A valine sits just past a short, glycine-rich loop on our target, offering a binder both a greasy side chain and a backbone to hydrogen-bond with. Polar and charged residues line the neighboring helices. The target is a protein of unassigned function from Methylobacteriaceae, possibly just one domain of it, and the binder is a 71-residue helical miniprotein. Every structure and binding verdict here is computed, and none has been measured.

Target sequence: MFRRPLSPTRLVRAAVLGAALLSTSTAAEARRAALRADVEGYAMAACLTRQDVPYLREQGHLWGNAILQRGHGSVEDWTTLADAVGAAAARQTMSMARGDGAVHDALKPMPLLFCHELVRSPAVRAAKVRAMRHLAPDYR

Starting binder: MPRDELLEEARRHIAVLRRIPSRAARKHERWLQRLIAKVESGEIDDEMDLDHYAFAARVQLRKVLRADARR

Predicted structure:
């Protein structure tokens, strides 16, 4: 006895349903990636706005403004993160190195490395987790 | 922007928000009150920082106004 083959209509419906489920999973991954990118970026931007280098301060403000303009969450969610970064920056020692061509014992600050290390610190990692938790509902 | 200009704008935003019966308006009003306190105390005094906070205030005000218009 031969089993009846599935109709072409049933095969098409199954394929369409499978494609919709995969598209939904991909969209959720994209939303999580966008949230993480914005939170990581805003934390770095917040650190840059505190550096004693006018160009870096300006870049930090422009970057933060671009993230705010995306319109996710409330400004309070973002400024709570920025406040935590500022508090951490006030406690962290500036990264220093000897520069090429300088007097041999002269040290130069490295504000970009300082910010890279700061945003990876335990205090700022915790603040980023809290920010992502509060902002997640606003990333559909 | 000048310090007094930011304070005046923040107070204008608060006056607008007080007419809106929503939690979002109360939340932004409180945020603006905290901003005013920081500026008056001198905690925030750099003109570029004041520009950034004014930008943030405007973004949030527009969001509150758009949400109110949809009611």

Each mutant changes two binder residues in the current lead, which at first is the starting design.

## R34I and F55K

What happens when the binder's Arg34, salt-bridged to target Glu76, becomes isoleucine, and Phe55, resting on target Asn65, Leu68 and Gln69, becomes lysine? The mutant ranks worse. Ile34 finds no steady partner and Lys55 reaches only Asn65, so either loss could be responsible.

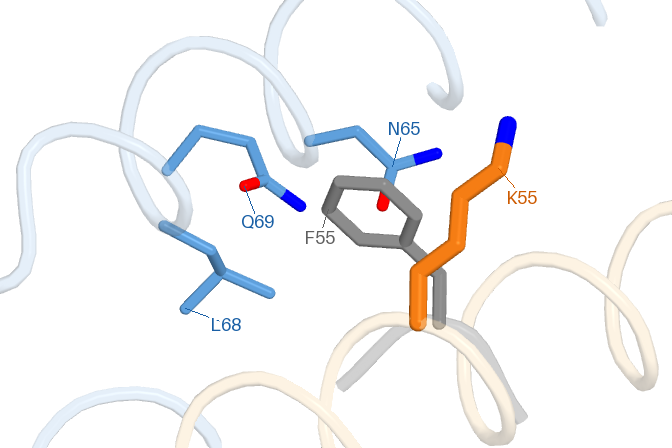
F55K beside target Asn65, Leu68 and Gln69, with the old side chain gray, the new one orange and target residues blue. Here and below, any dashes link polar atoms that lie close in one sampled model; a bond that most other predictions lack is treated as absent in the text.

## M48Y and K63S

The binder's Met48 lies against target Arg57, Glu58 and His61, while Lys63 hydrogen-bonds to the backbone of target Gly71 and Gly73. How do tyrosine and serine compare? They are predicted to impair binding. Tyr48 keeps only Arg57, and Ser63 is probably too short to reach the loop.

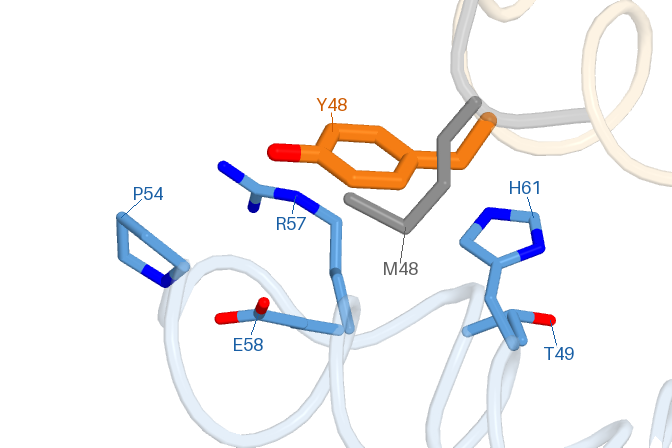
M48Y near target Arg57, Glu58 and His61, with the old binder overlaid on the new pose.

## A56L and K63L

The binder's Ala56 just grazes target Leu68 and Val75, and Lys63 holds the glycine loop. What does leucine do at both positions? Binding is predicted to diminish sharply. Leu56 does press against Leu68 and Val75, but may crowd them, and Leu63 has no side-chain donor for the loop's carbonyls.

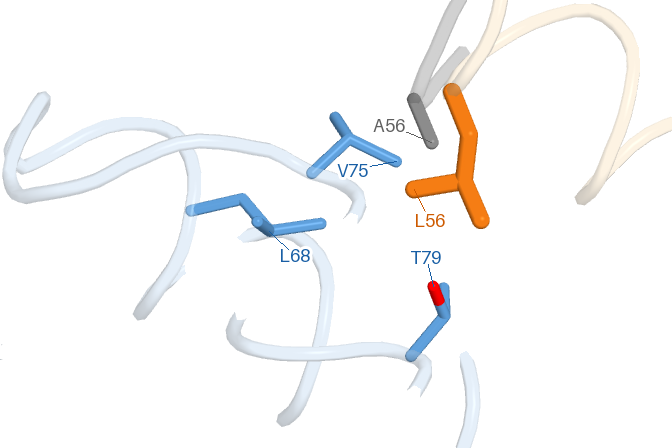
A56L with target Leu68, Val75 and Thr79.

## Y53W and Q60E

The binder's Tyr53 has no steady contact, while Gln60 sits against target Ser74 and Val75 and hydrogen-bonds to the valine's backbone. How do tryptophan and glutamate fare? They outperform in silico, and this mutant becomes the current lead. Glu60 keeps the same contacts, and Trp53 reaches target Thr79, which binder Trp31 stops packing against. The larger ring may help, though its effect is not isolated.

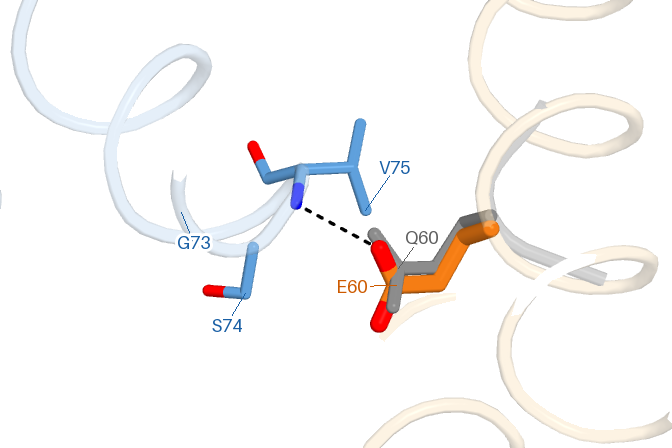
Q60E with target Gly73, Ser74 and Val75.

## H52R and A56F

The binder's His52 hydrogen-bonds to target Tyr42 and Asn65 and leans on His61 and Gly64; Ala56 skims target Leu68 and Val75. What comes of arginine and phenylalanine here? The pair ranks far worse, and the binder cannot be placed reliably. Added bulk in the middle of the interface is a plausible cause.

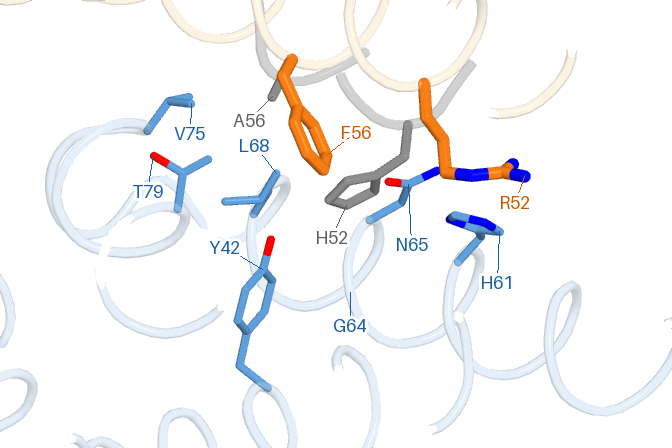
H52R and A56F with target residues including His61, Asn65, Leu68 and Val75.

## K38F and E60A

What if the binder's Lys38, paired with target Asp83, becomes phenylalanine, and Glu60, bonded to the target's Val75 backbone, becomes alanine? The change is predicted to be highly damaging. Phe38 makes no lasting contact, and Ala60 touches Val75 without a hydrogen bond. Binder Lys27 also loses polar links to target Ser74 and Glu76, so several anchors seem to go at once.

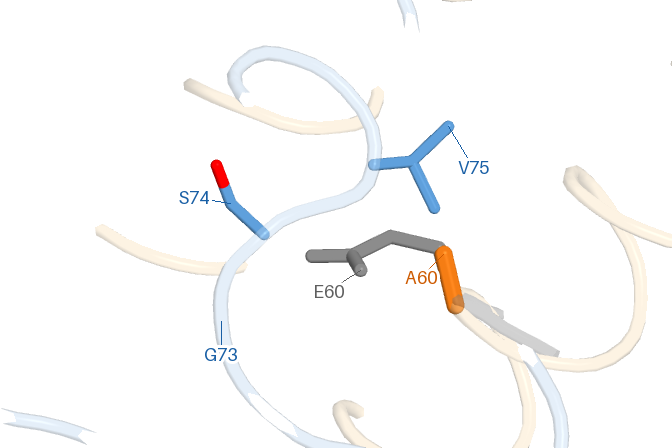
E60A with target Gly73, Ser74 and Val75.

## E5A and V59F

The binder's Glu5 has no steady contact, and Val59 only brushes target Leu68. What do alanine and phenylalanine bring? They are predicted to improve binding, and both carry forward. Ala5 remains unengaged, while Phe59 covers target Leu68 and Gln69, making this nonpolar packing the likelier explanation. Elsewhere, binder Asp46 pairs with target Arg57, binder Trp31 regains target Thr79, and binder Lys27 switches its salt bridge from target Glu76 to Asp77.

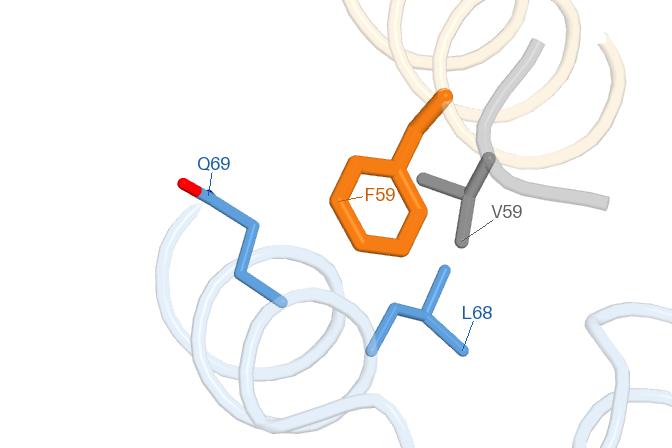
V59F with target Leu68 and Gln69.

## K27R and D46S

The binder's Lys27 engages target Ser74, Glu76 and Asp77, and Asp46 pairs with target Arg57. How do arginine and serine perform? They underperform badly in silico. Arg27 lies against Ser74 and Glu76 without the hydrogen bond or salt bridge, and both Ser46 and binder Asp49 lack a bridge to Arg57. Weaker charge pairing at both ends is the likely cost.

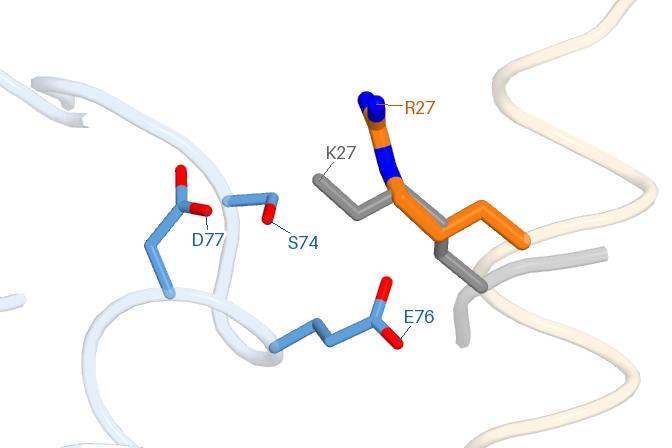
K27R with target Ser74, Glu76 and Asp77.

## K27Y and F55V

What about tyrosine for the binder's Lys27, partner of target Ser74 and Asp77, with valine for Phe55, which rests on target Asn65 and Gln69? This mutant ranks far worse. Uncharged Tyr27 holds nothing steadily, Val55 scarcely reaches its neighbors, and both salt bridges to target Arg57 vanish. The missing charge pairs probably contribute.

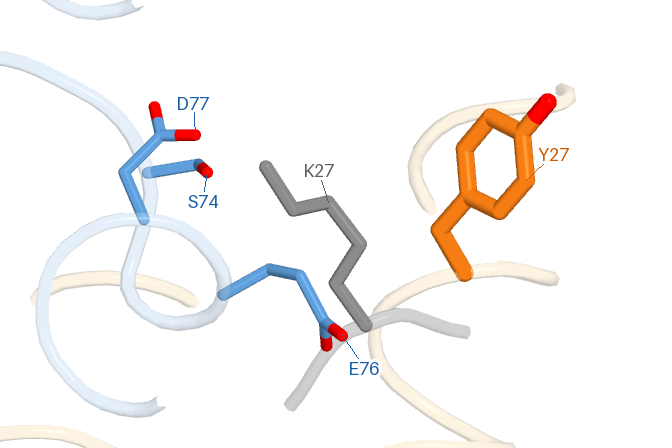
K27Y with target Ser74, Glu76 and Asp77.

## D49N and A56G

The binder's Asp49 bridges to target Arg57 and hydrogen-bonds to His61, while Ala56 lightly touches target Asn65, Leu68 and Val75. What follows from asparagine and glycine? Binding is predicted to diminish greatly. Neutral Asn49 merely rests on His61. Gly56 still grazes Leu68 and Val75, but glycine tends to loosen a helix, so both mutations are suspects.

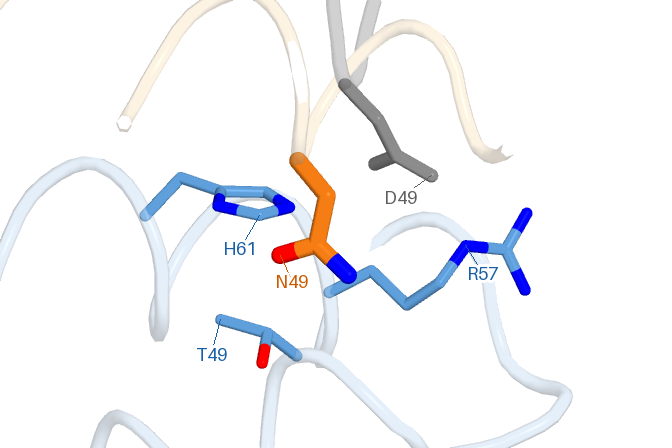
D49N with target Thr49, Arg57 and His61.

## M48I and D49E

The binder's Met48 lies along target Arg57 and Glu58, and Asp49 bonds to target Arg57 and His61. How do the similar isoleucine and glutamate compare? They are predicted to impair binding severely. Ile48 hardly meets Glu58, and Glu49 touches His61 but makes neither polar bond. Side-chain length and shape appear to matter even when charge is preserved.

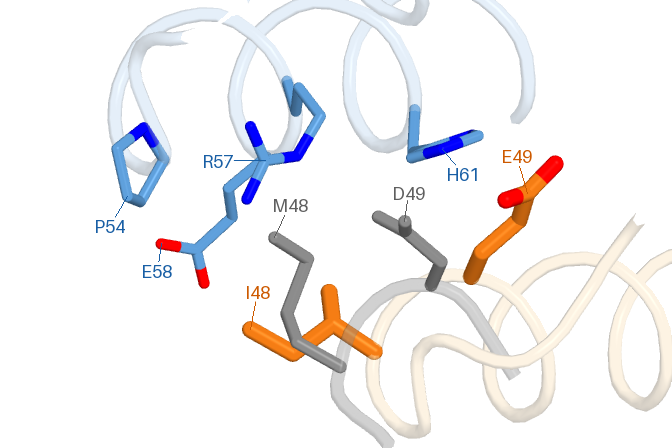
M48I and D49E with target Pro54, Arg57, Glu58 and His61.

## R34L and F59I

What happens with leucine for the binder's Arg34, paired with target Glu76, and isoleucine for Phe59, which covers target Leu68 and Gln69? The mutant underperforms in silico. Leu34 has no steady partner and Ile59 keeps only Leu68. The ring's wider reach may be missed, as may the salt bridge.

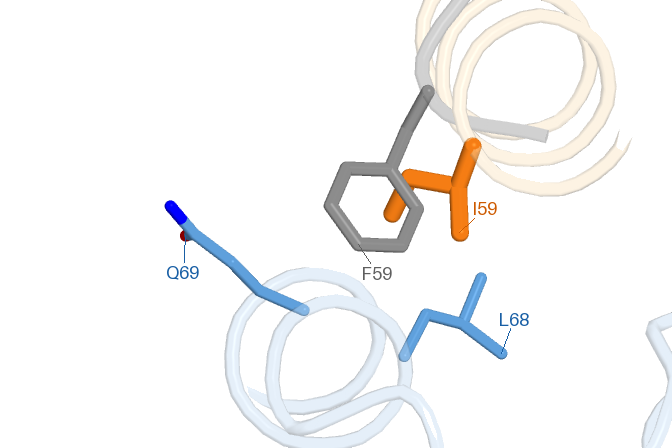
F59I with target Leu68 and Gln69.

## K27R and F55M

The binder's Lys27 binds target Ser74 and Asp77, and Phe55 sits on target Asn65 and Gln69. How does arginine do alongside methionine? The combination ranks worse. Met55 preserves both contacts, whereas Arg27 keeps none, which points tentatively to the loss of lysine.

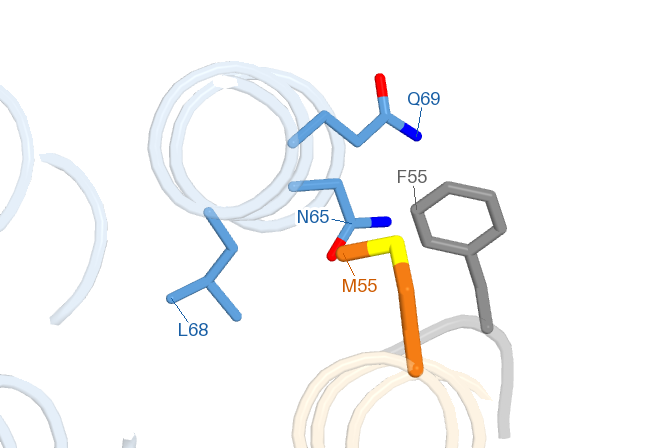
F55M with target Asn65, Leu68 and Gln69.

## E43N and E60A

The binder's Glu43 just brushes target Arg50, and Glu60 bonds to the target's Val75 backbone. What is the effect of asparagine and alanine? They are predicted to be very damaging. Asn43 gives up only a marginal contact, but Ala60 again loses the hydrogen bond and its contact with target Ser74. Two poor results with E60A suggest that this bond matters.

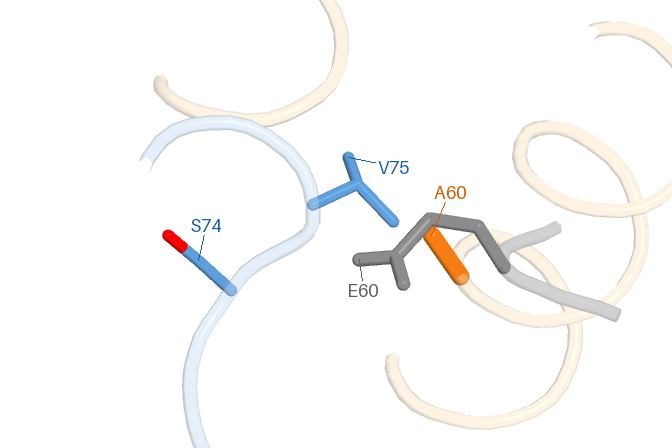
E60A with target Ser74 and Val75.

## F55R and E60Q

What if the binder's Phe55, against target Asn65 and Gln69, becomes arginine, while Glu60, at target Ser74 and Val75, returns to glutamine? The pair is predicted to boost binding and becomes the current lead. Gln60 keeps the same contacts, Arg55 only grazes Asn65, and binder Met48 adds target Pro54. These small shifts do not clearly explain the gain.

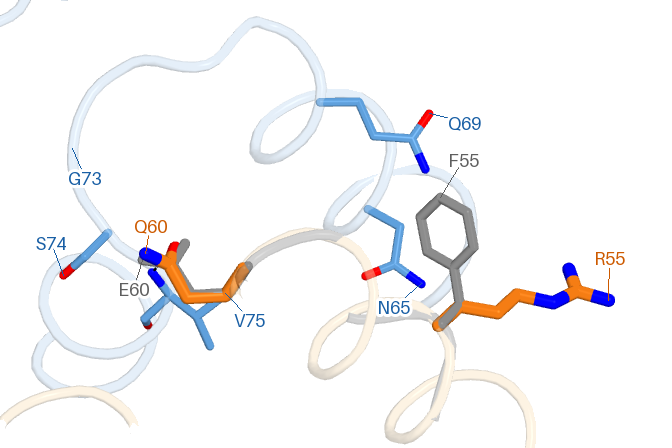
E60Q and F55R with target Asn65, Gln69, Ser74 and Val75.

## M48P and A56F

The binder's Met48 spans target Pro54, Arg57 and Glu58, and Ala56 skims target Asn65, Leu68 and Val75. Where do proline and phenylalanine leave it? Ranked far worse, with no trustworthy bound structure. Proline may distort the helix, but both mutants carrying Phe56 end this way, suggesting too little room for the ring.

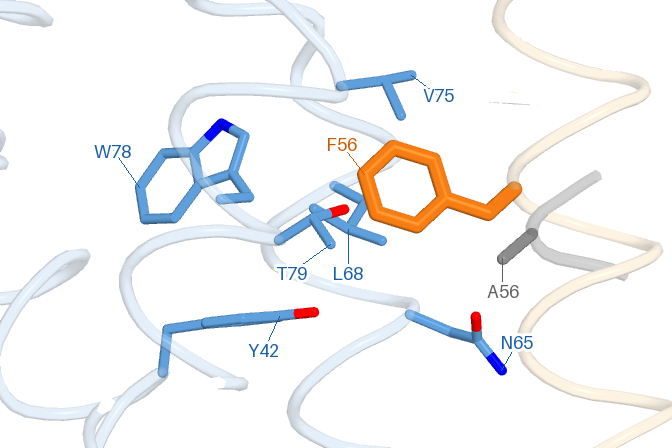
A56F with target residues including Asn65, Leu68, Val75 and Thr79.

## What this target wants

The best design carries E5A, Y53W, F55R and V59F, with glutamine back at position 60. It ranks far better than the start, and its interface is predicted with confidence.

Final binder: MPRDALLEEARRHIAVLRRIPSRAARKHERWLQRLIAKVESGEIDDEMDLDHWARAARFQLRKVLRADARR

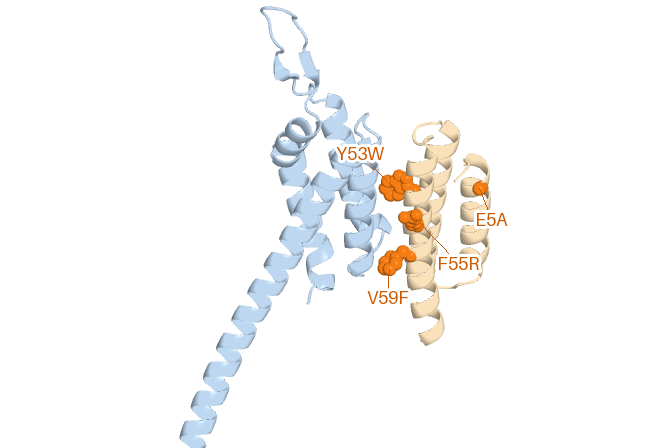
The final complex, with the target pale blue, the binder pale orange and side chains that differ from the start as orange spheres.

Because mutations come in pairs, preferences at single positions are inferences. Around the target's loop, the predictions favor binder Lys63 for the Gly71 and Gly73 backbone, glutamine or glutamate at 60 for the Val75 backbone, and lysine rather than arginine or tyrosine at 27 for Ser74 and Asp77. They also favor complementary charges: binder Asp46 and Asp49 facing target Arg57, and binder Lys38 facing target Asp83.

For packing, the favored design puts binder Phe59 on target Leu68 and Gln69, Trp31 and Trp53 around target Thr79, His52 against target His61, and flexible Met48 along target Pro54, Arg57 and Glu58. Position 55 can do without an aromatic ring. The predictions argue against replacing binder Ala56 with either bulk or glycine, altering Asp49 even conservatively, or trading the polar anchors for short or greasy side chains.